The target is a VRR-NUC domain-containing protein from Gammaproteobacteria.

Target sequence: MKRSSLENQCKELDLPLEEIQLDYEGRPEQALLNHYESLGYVGSFIEGYTFLTVLKALMLDKLATLNTFNDRNDACTRYLEAQLTIHKDKVDEIVNSIKNTSRTEYIRNLKEIFSQPFIRNEYPNLSFECCLALFDAINKQVFVNVAKKFSEDPYTYRSGWPDLIIVKGGEVKFIEVKTTDKLHKSQLVTIPTFRKIIPYDFFVCRISR

Starting minibinder sequence: QRRIPTDKERRKFEEEIRFFARELDRLEEAKAKLGSLDAKQREVIQKNLAHMYKKGFQYGMEDDVADVVARGEALLQ

All structures and binding effects described here are predicted by computation, and none is measured in a laboratory.

What does Glu23Trp do to the binder's first helix, where Glu23 forms a salt bridge with target Arg78? It brings a large predicted loss, and the starting design remains the baseline. The variant cannot be placed reliably on the target, so its contacts are unknown. Losing the charge pair, adding a bulky ring, or both may be responsible.

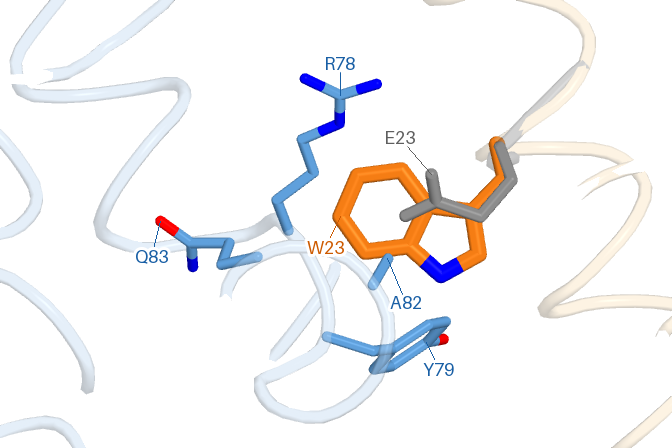
Glu23Trp overlaid on the baseline pose near target Arg78, Tyr79 and Ala82, with the old side chain gray, the new one orange and target residues blue. In every panel, a dashed line is a polar contact in that particular model; the discussion ignores those that don't recur across predictions.

How does Val44Glu fare in the second helix, where the valine rests against target Ala82, Thr85 and Ile86? This variant is far less likely to bind, by the model, and is set aside. No dependable binding arrangement emerges. A carboxylate probably pays heavily for giving up water in such a largely nonpolar patch.

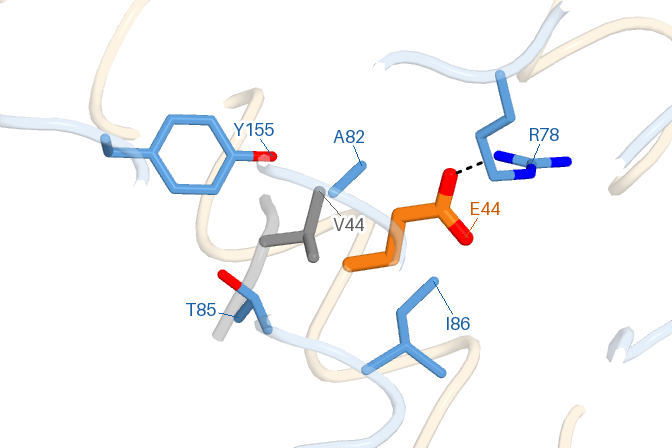
Val44Glu beside target Ala82, Thr85, Ile86 and Tyr155.

What if Glu23Lys reverses the charge that pairs with target Arg78? Predicted affinity decreases sharply, so the baseline stands. Again the complex is too uncertain to read. Lysine may repel the arginine, but since neutral tryptophan also does badly, the simplest inference is that the acid itself matters.

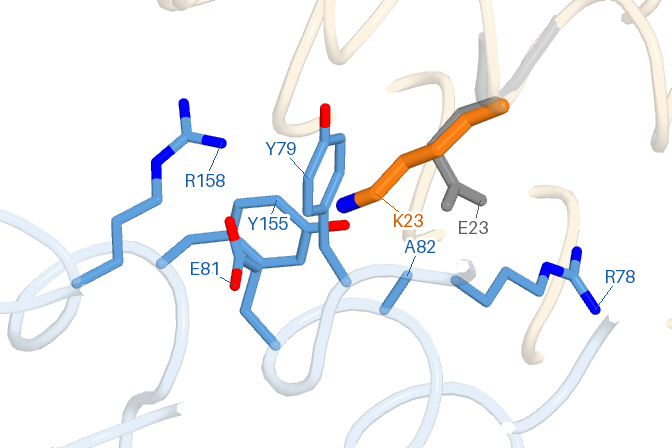
Glu23Lys overlaid on the baseline pose, with target Arg78, Glu81, Ala82 and Arg158.

Does Arg22Lys matter, given that this first-helix arginine hydrogen-bonds to target Thr77 and lies against both it and Phe118? Predicted affinity is about the same, and the arginine stays. Lysine keeps only the Phe118 contact, while binder Arg26 ends up near the like charge of target Arg78. Either long side chain can apparently cover the ring, and the hydrogen bond seems dispensable.

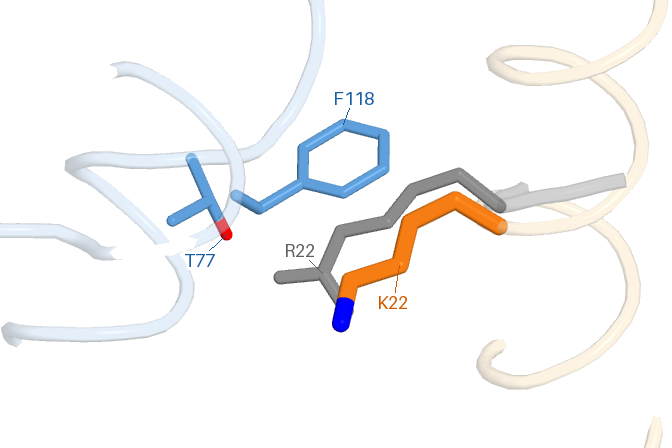
Arg22Lys with target Thr77 and Phe118.

What follows from Glu15Arg, at a first-helix glutamate that touches and hydrogen-bonds to target Tyr123? The result is a predicted gain, and the variant becomes the baseline. Arginine still leans on Tyr123, but its hydrogen bond goes to the backbone of target Glu122. A positive side chain may suit that acidic neighbor better than a negative one does.

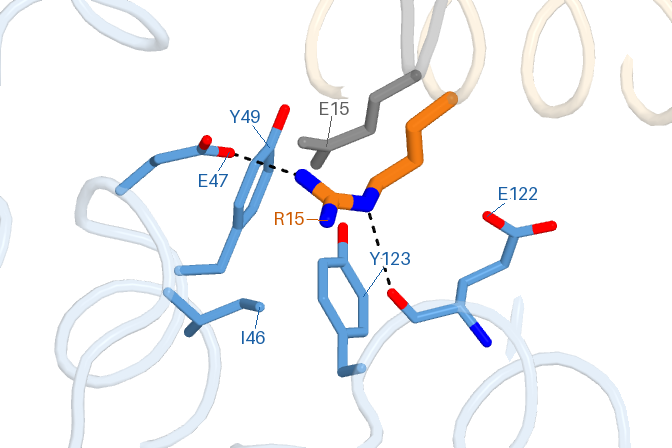
Glu15Arg near target Glu47, Glu122 and Tyr123.

Farther along that helix, Arg26 lies against target Phe69 and Asp74 and forms salt bridges with Asp71 and Asp74, so what should Arg26Tyr do? The variant is expected to be a much stronger binder and takes over as the baseline. Tyrosine fits against target Thr68, Phe69, Asp74 and Arg78, and hydrogen-bonds to both the backbone and the side chain of Thr68.

Elsewhere, binder Arg18, Phe19 and Arg22 gain contact with target Phe118, Ile119 and Thr77, respectively, while binder Lys40 loses a salt bridge to target Asp89. A rigid ring with an anchored hydroxyl plausibly offers more here than flexible charge pairs that compete with water.

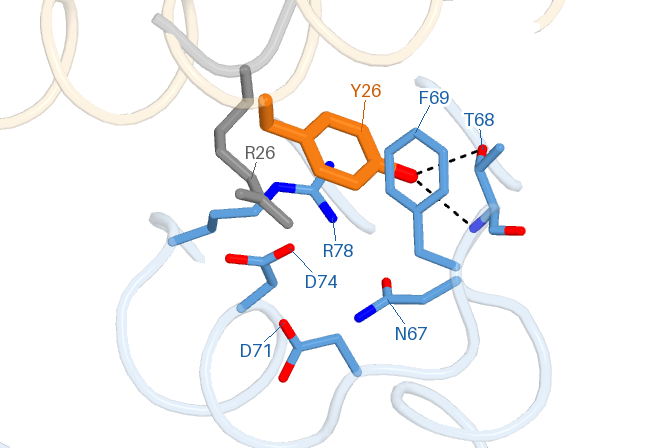
Arg26Tyr among target Thr68, Phe69, Asp71, Asp74 and Arg78.

What about Phe19Tyr, which adds a hydroxyl to a first-helix ring surrounded by target Tyr79, Phe118, Ile119, Glu122 and Tyr123? This is a far poorer predicted binder, so phenylalanine is retained. The tyrosine hydrogen-bonds to target Tyr49 but loses Ile119. Other contacts slip too, including the bond from binder Tyr26 to the backbone of target Thr68. The pocket may have no room for the hydroxyl unless the whole helix shifts.

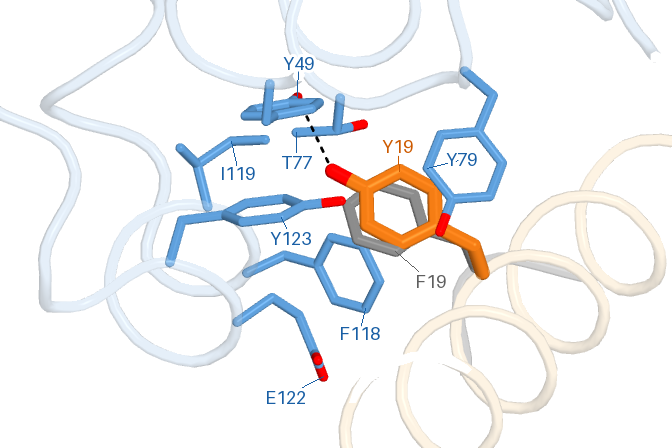
Phe19Tyr with target Tyr49, Tyr79, Phe118, Ile119 and Tyr123.

Where does Glu29Arg lead, when the binder's Glu29, also in the first helix, touches target Phe69? Predicted affinity increases, and the change joins Arg15 and Tyr26 in the baseline. Arginine keeps the Phe69 contact and adds a salt bridge to target Asp74, while binder Ala30 meets target Thr68. The likely benefit is a positive partner for Asp74, which lost one with Arg26Tyr.

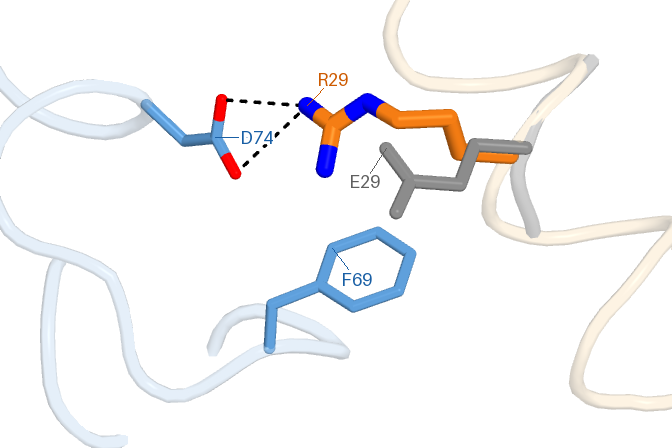
Binder Glu29Arg beside target Phe69 and Asp74.

Is binding sensitive to Asp64Glu, at a third-helix position with no lasting target contact? The prediction is essentially unchanged, and the baseline keeps its aspartate. Glutamate finds no steady partner either, presumably because the same charge on a slightly longer arm is still far from the target.

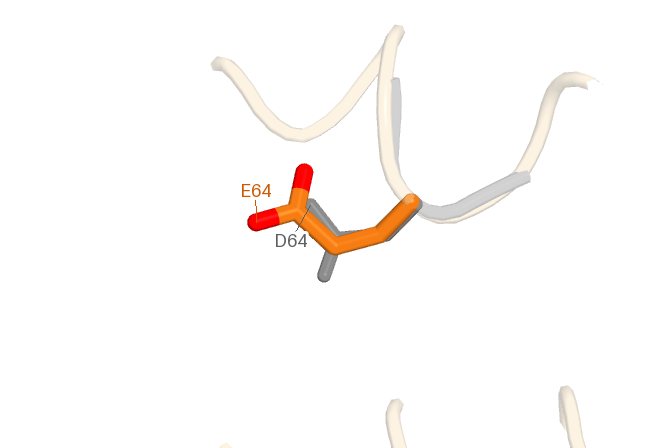
Asp64Glu, with no target residue near enough to draw.

What happens with Val44Ser, now that this second-helix valine touches target Ala82, Thr85, Ile86 and Tyr155? The variant is expected to be a weaker binder and is dropped. Serine keeps Ile86 and hydrogen-bonds to Tyr155, but no longer reaches Ala82 or Thr85. Binder Glu23 also loses its packing against target Arg78, and binder Lys33 its bond to target Thr68. Together with Val44Glu, this suggests that the patch needs nonpolar bulk, with a small polar group costing less than a charge.

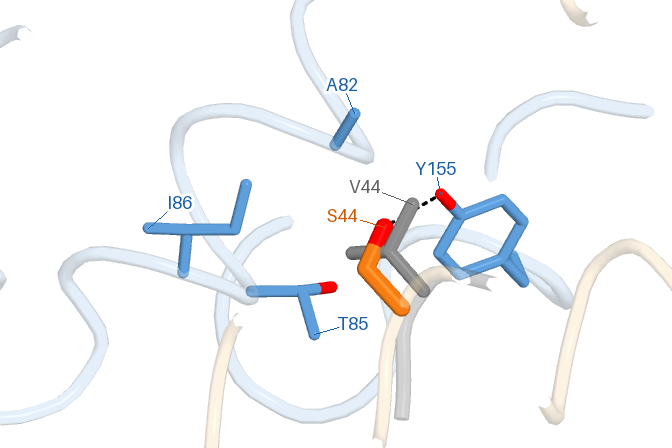
Val44Ser with target Ala82, Thr85, Ile86 and Tyr155.

How much rides on Lys12His, early in the first helix, where the lysine lies against target Glu47? The variant is about as likely to bind, by the model, and is not adopted. Histidine only grazes Glu47, which suggests that this contact contributes little.

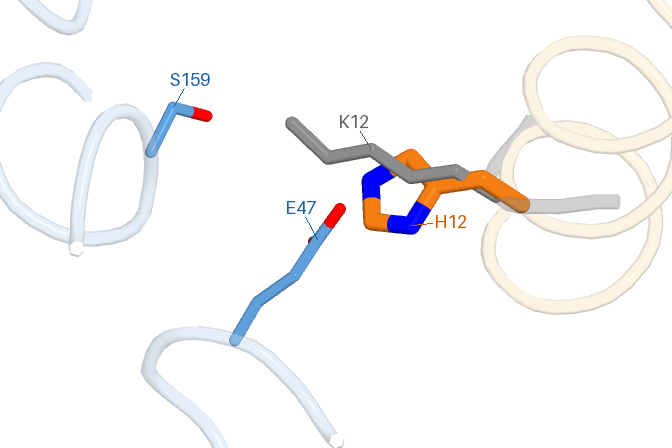
Lys12His near target Glu47 and Ser159.

One turn earlier, Lys8 forms salt bridges with the target's Glu29 and Asp163, so what comes of Lys8Asn? There is no clear predicted gain or loss, and the baseline holds. Asparagine gives up both bridges and just brushes target Arg27. Binder Lys12 loses target Glu47, while binder Arg11 moves away from the like charge of Arg27. That relief may offset the losses, or salt bridges at this end of the helix may simply be worth little.

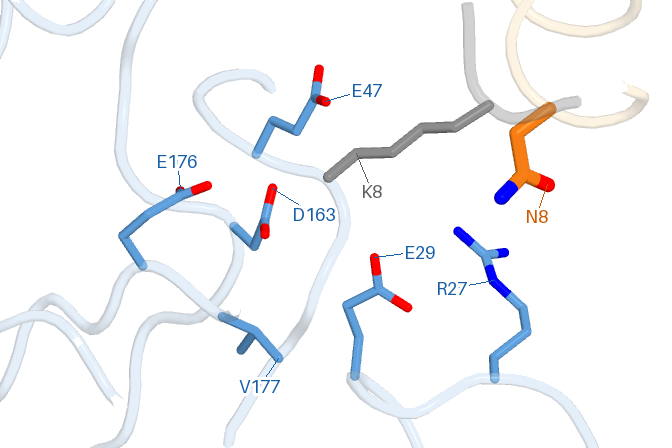
Lys8Asn near target Arg27, Glu29, Asp163 and Glu176.

What is the effect of Tyr26Pro, where the baseline's tyrosine hydrogen-bonds to target Thr68 and contacts Asn67, Phe69, Asp74 and Arg78? The predicted loss is large, and tyrosine stays. Proline touches only Arg78. Despite a few new polar contacts elsewhere, binder Arg29 loses its bridge to target Asp74, and binder Phe19 parts from target Ile119. Removing the ring and hydroxyl probably does much of the damage, and proline, lacking a backbone amide hydrogen, may also distort the helix.

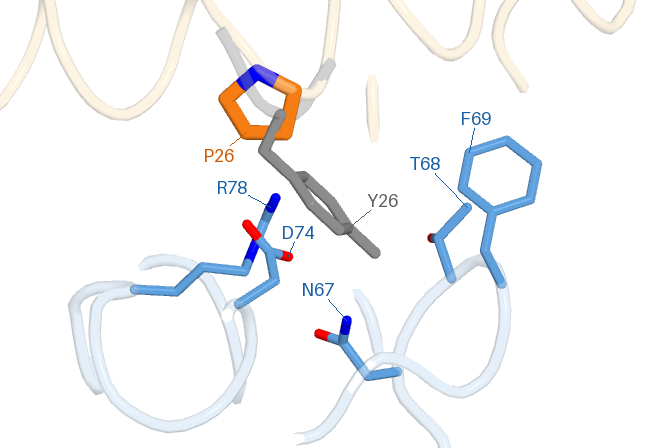
Tyr26Pro among target Asn67, Thr68, Phe69, Asp74 and Arg78.

Which way does Glu43Lys move the prediction, at a second-helix glutamate resting on target Thr85? Predicted affinity stays about level, so the change is not carried forward. Lysine touches Thr85 as well, and binder Lys40 trades contact with target Lys88 for a salt bridge to Asp89. The Thr85 contact seems to depend on the side chain's carbon stem more than on its charge.

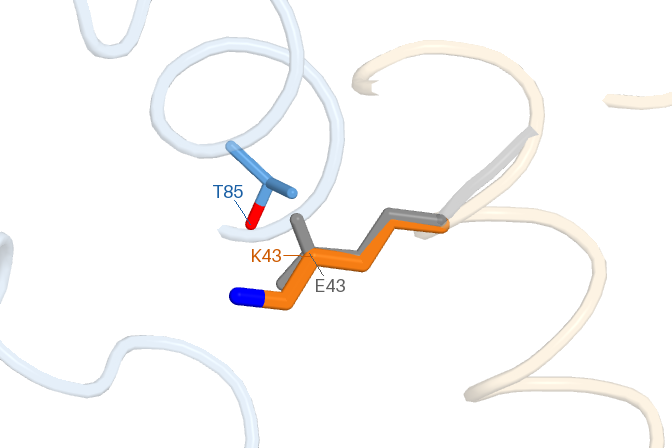
Glu43Lys beside target Thr85.

What does Arg15Pro do, when this first-helix arginine touches target Glu122 and Tyr123 and holds Glu122 through a salt bridge and a backbone hydrogen bond? The variant is a comparable predicted binder, and the baseline keeps arginine. Proline retains only Tyr123. Binder Phe19 gains target Thr77 and Arg78, binder Arg22 also reaches Arg78, and binder Lys8 loses its bridge to target Asp163. The added packing may compensate, or the earlier gain from Glu15Arg may owe more to removing an acid than to arginine's own bonds.

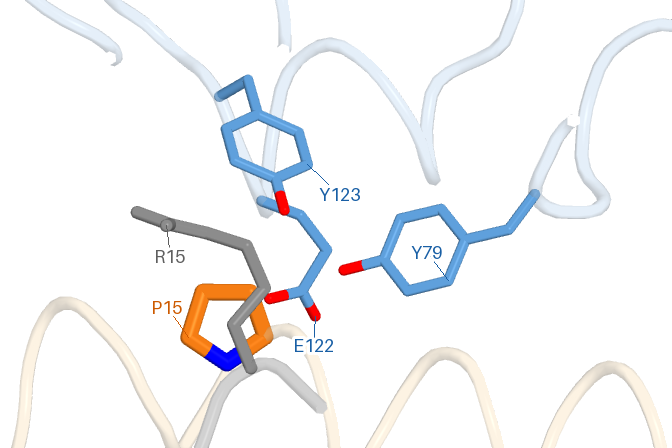
Arg15Pro with target Tyr79, Glu122 and Tyr123.

The best design of the series carries Glu15Arg, Arg26Tyr and Glu29Arg, and is a far better predicted binder than the start.

Its sequence: QRRIPTDKERRKFEREIRFFARELDYLERAKAKLGSLDAKQREVIQKNLAHMYKKGFQYGMEDDVADVVARGEALLQ

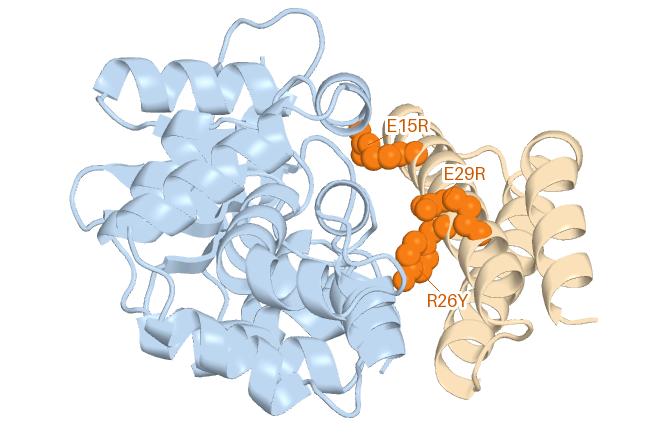
The whole final complex, with the target pale blue, the binder pale orange and the side chains from Glu15Arg, Arg26Tyr and Glu29Arg as orange spheres.

What, then, does this target want from a binder? The predictions favor an interface carried by four binder positions. Phenylalanine at 19 fills the largely aromatic pocket around target Tyr79, Phe118, Ile119 and Tyr123, and glutamate at 23 pairs with target Arg78. Tyrosine at 26 lies against target Phe69 while bonding to Thr68, and a nonpolar valine at 44 covers target Ala82, Thr85 and Ile86.

They also favor arginine at binder position 29, opposite target Asp74, and replacing the acid at 15, near target Glu122. Binder positions 8, 12, 22, 43 and 64 each tolerate the one alternative tried. The changes to avoid, by the model, are an added hydroxyl at 19, a bulky aromatic or positive residue in place of the acid at 23, proline at 26, and a polar or charged side chain at 44.